# Substitutions in a minibinder against a BON domain-containing protein

The target was a BON domain-containing protein from Paludibacterium denitrificans.

Target sequence: MEAADVALAKQVKTALDQDPDLAKLNLLVTNKKGDITIDGTMTDDQQMVRTGEIAQNVPGVKNILNNMMMAK

Starting binder sequence: MPKVTREEVVEALRTIRRIAEKKKPSDEEFESIFRSVLKIIERLVEEGRKLIAMLLYQKLKYLLNKFSLEKMPVVAPLFRKIEEIVKA

Backbone model:
Amino acid sequence: MEAADVALAKQVKTALDQDPDLAKLNLLVTNKKGDITIDGTMTDDQQMVRTGEIAQNVPGVKNILNNMMMAK
Amino acid sequence: MPKVTREEVVEALRTIRRIAEKKKPSDEEFESIFRSVLKIIERLVEEGRKLIAMLLYQKLKYLLNKFSLEKMPVVAPLFRKIEEIVKA
Repeated sequence: MEAADVALAKQVKTALDQDPDLAKLNLLVTNKKGDITIDGTMTDDQQMVRTGEIAQNVPGVKNILNNMMMAK
Repeated sequence: MPKVTREEVVEALRTIRRIAEKKKPSDEEFESIFRSVLKIIERLVEEGRKLIAMLLYQKLKYLLNKFSLEKMPVVAPLFRKIEEIVKA
């Protein structure tokens, strides 16, 4: 696991946490060479779309696998 | 050329989820969502919004695998076109 991979994942997590609605979801962000994976639960599909919008704007993000699931 | 709205993407995701939660969705439901999402993906890619297009592709791929649609005559060609567009 490269230090740059950890740094990008942290950058994405920090960006997501700027949005109060997304911050409260405590999303898990991992990264492998620009391939971002986002895990967690959500209460509205708008949160999934907003998460992708924010993550894609972080320099270095190449792809996003959005694994957010609707809470029951 | 009108841009894809967030609301269009959210509604597509909601429809995919509703279909995914059914025990046996109809062929018409599958055809309709794959056609609708293909049109949205084409617009997204033309707008340079490939990462959002990839999100919709990933959710359709989930449906394709869950319901074994890879040999369905109408849906399979639509899915192959979607893959071509997002992976280009």

Every structure and binding outcome described here was predicted by computation, and none was measured.

## Step 1

The binder received R to M at position 14 and Q to L at position 58. R14 had formed a salt bridge with target D44, and Q58 a hydrogen bond to the backbone of target I64.

Predicted affinity fell sharply, and no reliable complex emerged. Neither hydrophobic replacement could supply those polar interactions, a likely cause. The starting design remained the parent sequence.

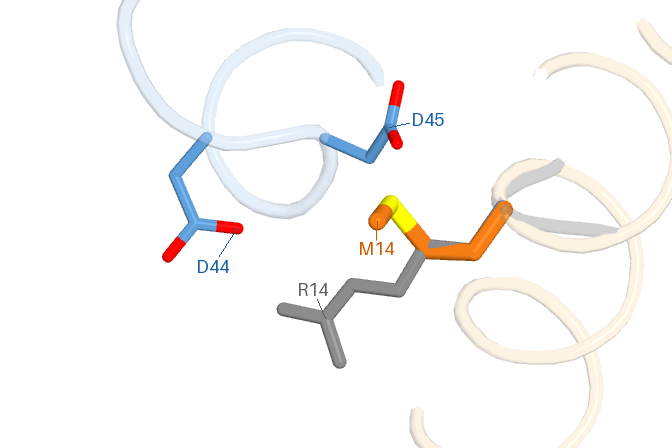
R to M at position 14, overlaid on the parent pose near target D44 and D45, with the old side chain gray, the new one orange and target residues blue. The close-ups each come from a single predicted structure, whose polar contacts are dashed; the text follows the consensus of the predictions, so the two can differ.

## Step 2

The substitutions were V to R at position 10 and R to K at position 14, both in helix 1. V10 had rested against target D45, Q46 and V49, while R14 paired with target D44.

The computed change in binding was a large decrease, with the binder's placement uncertain. Arginine may have crowded valine's site, or lysine, though still positive, may have lacked arginine's reach.

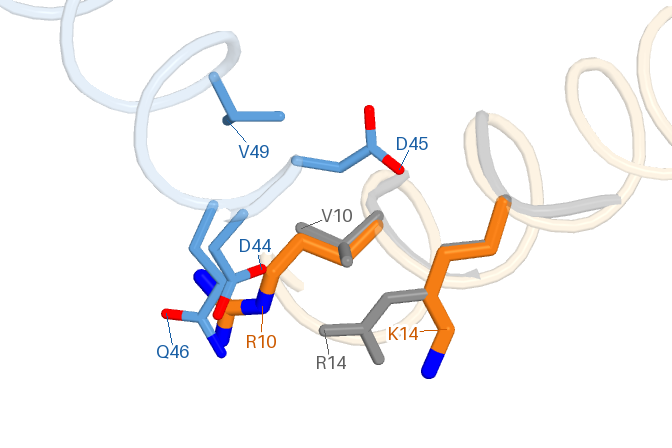
V to R at position 10 and R to K at position 14, overlaid on the parent pose near target D44, D45, Q46 and V49.

## Step 3

This step combined R to W at position 17 with L to I at position 55. R17 had formed a salt bridge with target D45 and touched target M70; L55 had met target M48.

The binder was now predicted to bind far less readily, and could not be placed reliably. Losing the charge pair was plausibly costly, although isoleucine could have contributed.

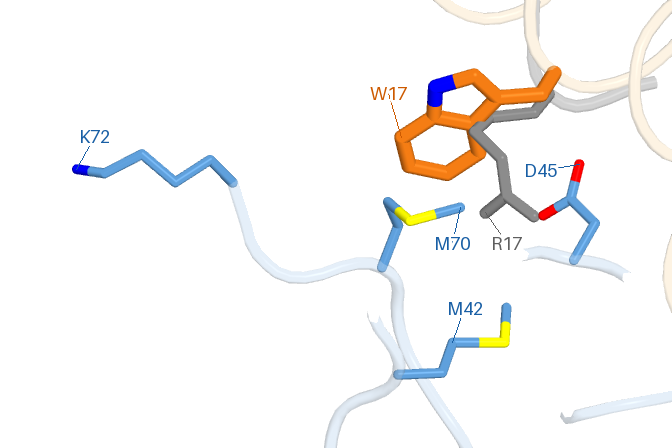
R to W at position 17, near target D45 and M70.

## Step 4

Next came R to I at position 17 and Q to F at position 58, replacing the partners of target D45 and the target's I64 backbone.

Calculations indicated that the pair strongly disfavored complex formation, leaving no convincing arrangement. As in step 1, nonpolar side chains probably left polar target groups unsatisfied.

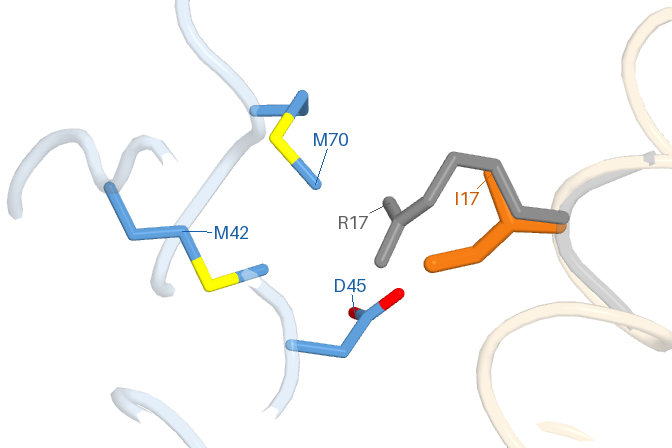
R to I at position 17, overlaid on the parent pose near target M42, D45 and M70.

## Step 5

The same partners of target D45 and I64 changed again: R to E at position 17 and Q to R at position 58.

This variant was expected to attach much less firmly, and its position was unresolved. Glutamate may have repelled target D45, and arginine may have been too long for glutamine's site.

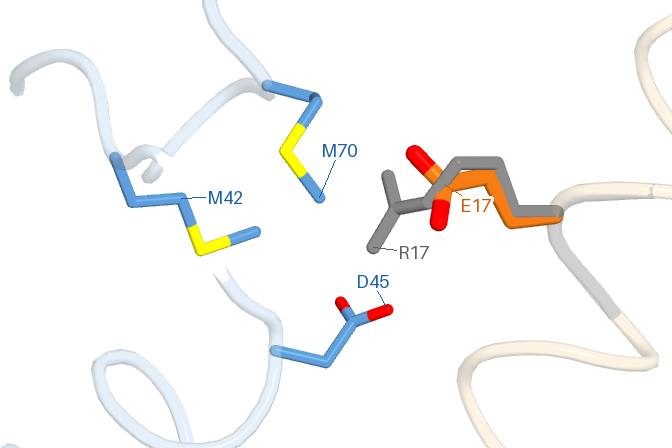
R to E at position 17, overlaid on the parent pose near target M42, D45 and M70.

## Step 6

Helix 3 received M to Q at position 54 and L to V at position 55. M54 had made no consistent target contact, whereas L55 lay against target M48.

Predicted affinity rose, and this became the parent sequence. Q54 hydrogen-bonded to target N63 and the I64 backbone, while V55 still met target M48. Elsewhere, binder K50 gained a backbone hydrogen bond to target Q56, and binder K59 lost its bond to the target's N66 backbone. Glutamine's amide, both donor and acceptor, probably suited the target strand, though its effect was not isolated.

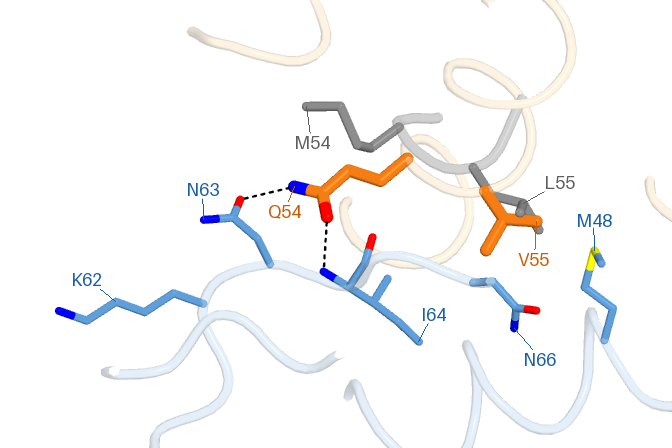
M to Q at position 54 and L to V at position 55, near target M48, N63 and I64.

## Step 7

The substitutions were L to I at position 51 and I to V at position 52. L51 had nestled among target A55, Q56, V61, N63 and I64; I52 had touched target G52 and E53.

Computed binding increased, and both entered the parent sequence. I51 kept leucine's contacts and added target G52, while V52 retained only target E53. The reshaped pair may have fitted the target helix more closely.

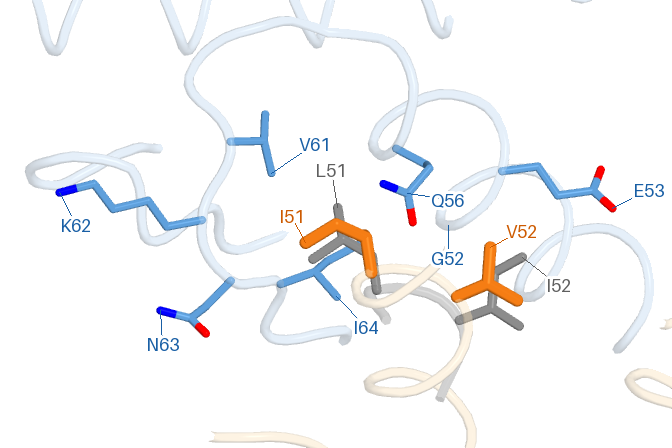
L to I at position 51 and I to V at position 52, near target G52, E53, Q56 and I64.

## Step 8

K to T at position 50 accompanied Q to V at position 58. K50's backbone had bonded to target Q56, and Q58 by now bonded to the target backbone at I64 and N66.

The binder was predicted to bind far less readily. T50 preserved the backbone bond, but V58 only grazed target N66, making the missing amide the likelier cause.

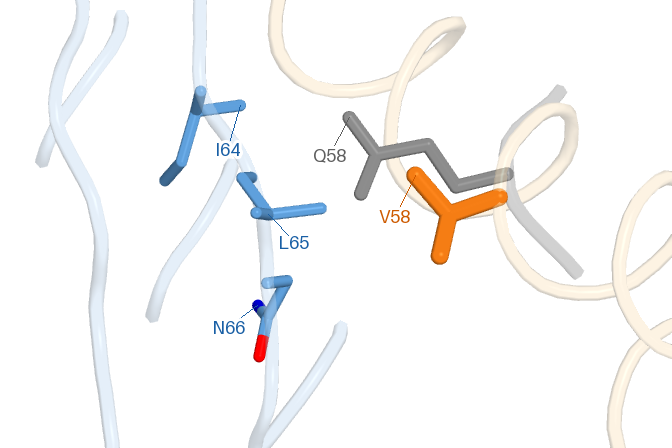
Q to V at position 58, near target I64, L65 and N66.

## Step 9

This step made R to Y at position 49 and K to G at position 50. R49, in a loop, had brushed target E53 and Q56; K50 had held target Q56 through its backbone.

Calculations indicated that the pair disfavored complex formation. Y49 settled against target Q56 and G50 kept the backbone bond, so the contacts did not explain the decline. Flexible glycine may have loosened the start of helix 3.

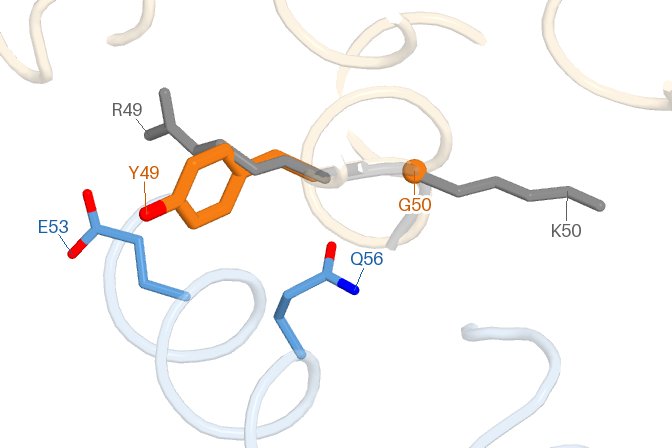
R to Y at position 49 and K to G at position 50, near target E53 and Q56.

## Step 10

Next came I to V at position 51 and V to F at position 52. I51 had spanned the target's helix and strand, while V52 touched target E53.

The variant was expected to attach much less firmly, with no dependable placement. Valine may have underfilled its site, or phenylalanine may have crowded the target helix.

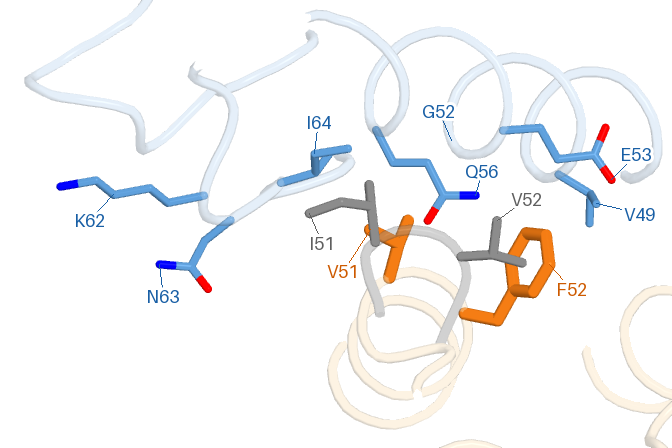
I to V at position 51 and V to F at position 52, near target G52, E53, Q56 and I64.

## Step 11

R to Y at position 49 returned with I to T at position 51. R49 had skimmed target E53 and Q56, and I51's neighbors included target A55, V61 and N63.

Predicted affinity fell steeply. Y49 again met target Q56. T51 added hydrogen bonds to target Q56 and the G52 backbone but lost target A55, V61 and N63. The new bonds apparently could not replace hydrophobic packing, although tyrosine may also have cost something.

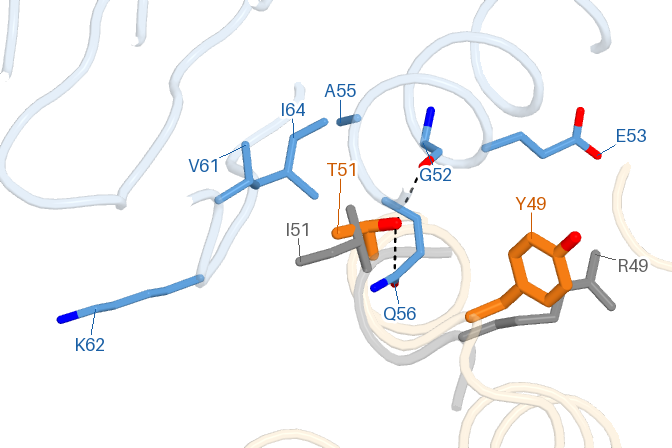
I to T at position 51 and R to Y at position 49, near target G52, A55, Q56 and V61.

## Step 12

The substitutions were R to K at position 14, the partner of target D44, and I to H at position 51, beside target V61 and I64.

Computed binding showed a large decrease, without a trustworthy complex. Histidine's polar ring may have suited that largely nonpolar site poorly, and lysine remained suspect from step 2.

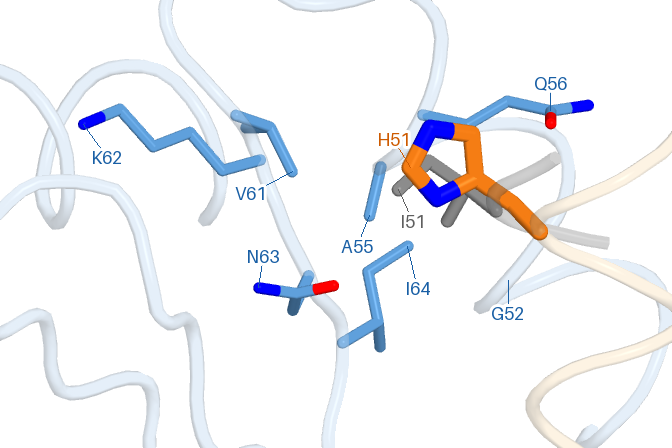
I to H at position 51, near target A55, Q56, V61 and I64.

## Step 13

V to L at position 10 accompanied K to Q at position 50. V10 had contacted target Q46 and V49, and K50's backbone target Q56.

The binder was predicted to bind far less readily, and its orientation was unclear. Glutamine could in principle keep a backbone bond, so leucine's bulk seemed the likelier problem.

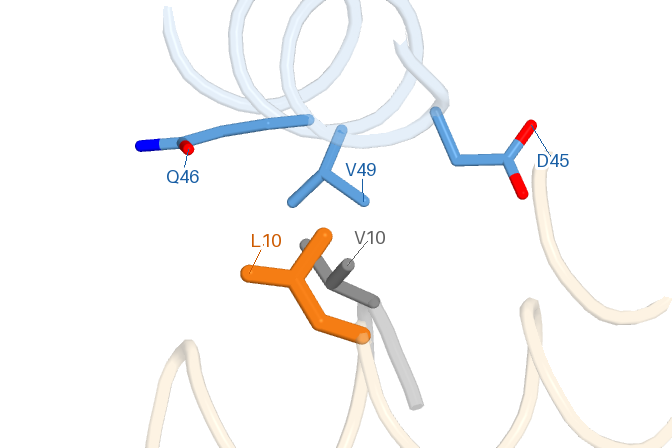
V to L at position 10, near target D45, Q46 and V49.

## Step 14

This step made V to G at position 10, beside target Q46 and V49, and R to K at position 49, which had lightly touched target E53 and Q56.

Calculations indicated that complex formation was strongly disfavored. K49 leaned on target Q56, but G10 scarcely reached the target, and binder R14 lost its salt bridge to target D44. Valine may have helped seat helix 1.

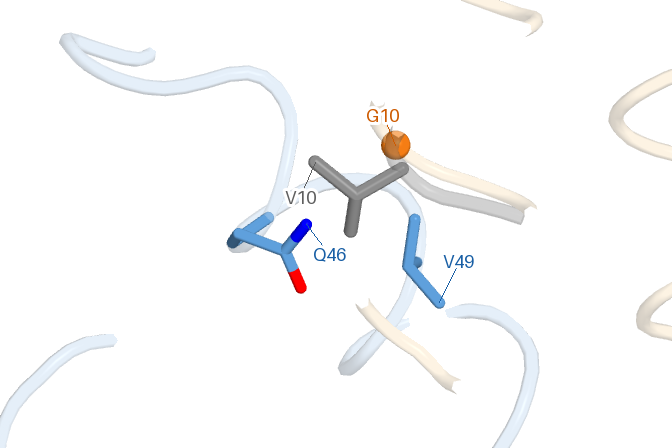
V to G at position 10, near target Q46 and V49.

## Step 15

Four substitutions came together: K to E at position 39, I to L at position 40, Q to N at position 58 and K to Q at position 59. The first two sites, in helix 2, had no lasting target contact. Q58 had bonded to the target backbone at I64 and N66, and K59 had touched target M48.

The variant was expected to attach more firmly and became the parent sequence. N58 and Q59 kept those interactions, and E39 and L40 stayed off the interface, so the contacts left the gain unexplained. The shorter asparagine might have sacrificed less flexibility on binding.

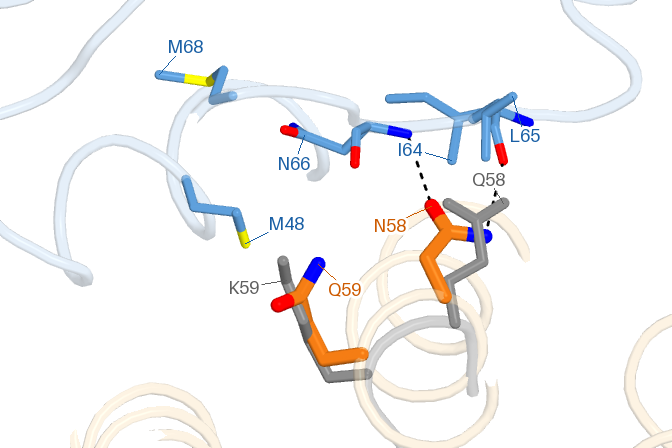
Q to N at position 58 and K to Q at position 59, near target M48, I64, L65 and N66.

## Step 16

The substitutions were V to F at position 9, K to R at position 50, N to D at position 58 and Q to A at position 59. The old residues had contacted, respectively, target V49, Q56, the I64 and N66 backbone, and M48.

Predicted affinity dropped sharply, and no clear binding arrangement remained. Aspartate lacks asparagine's side-chain hydrogen-bond donor, phenylalanine adds bulk and alanine offers little packing; any of these could have contributed.

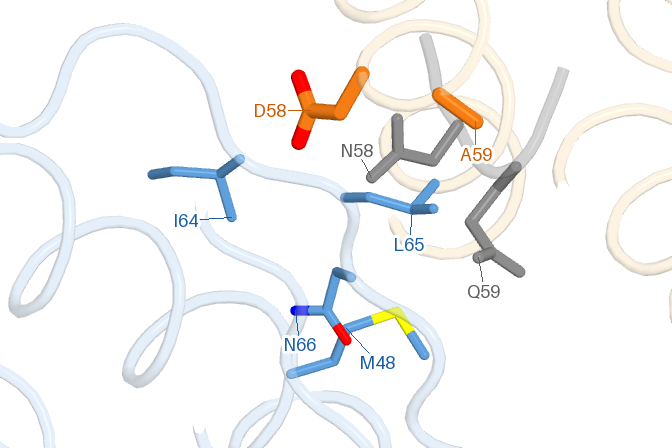
N to D at position 58 and Q to A at position 59, near target M48, I64, L65 and N66.

## The final design and what the target favored

The best design came from step 15, carried the substitutions from steps 6 and 7, and was predicted to bind far better than the start.

Final binder sequence: MPKVTREEVVEALRTIRRIAEKKKPSDEEFESIFRSVLELIERLVEEGRKIVAQVLYNQLKYLLNKFSLEKMPVVAPLFRKIEEIVKA

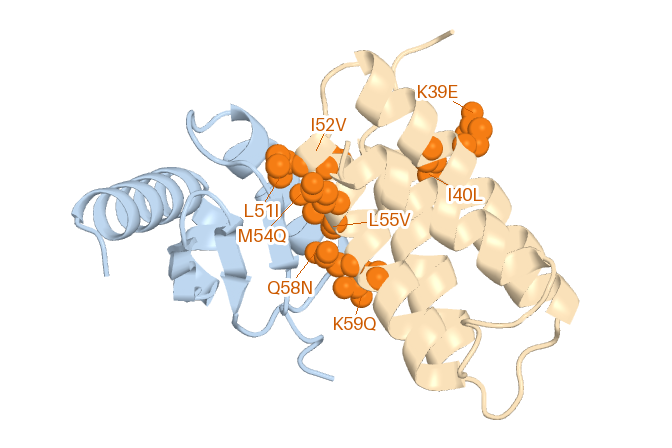
The final complex, with the target pale blue, the binder pale orange and side chains differing from the start as orange spheres.

Because substitutions always came in groups, preferences at individual positions remained inferences. In helix 1, the predictions favored keeping arginines at 14 and 17 opposite target D44 and D45, and a compact valine at 10. Binder R6 paired with target E53, while binder V9 and L13 covered target V49 and M48.

In helix 3, they favored isoleucine at 51 between the target's helix and strand, valines at 52 and 55, and neutral amides at 54 and 58 to bond with the strand backbone, with Q59 against target M48. They argued against replacing the arginines at 14 and 17, enlarging 9 or 52, resizing 10, making 51 smaller or polar, and giving up the amide at 58.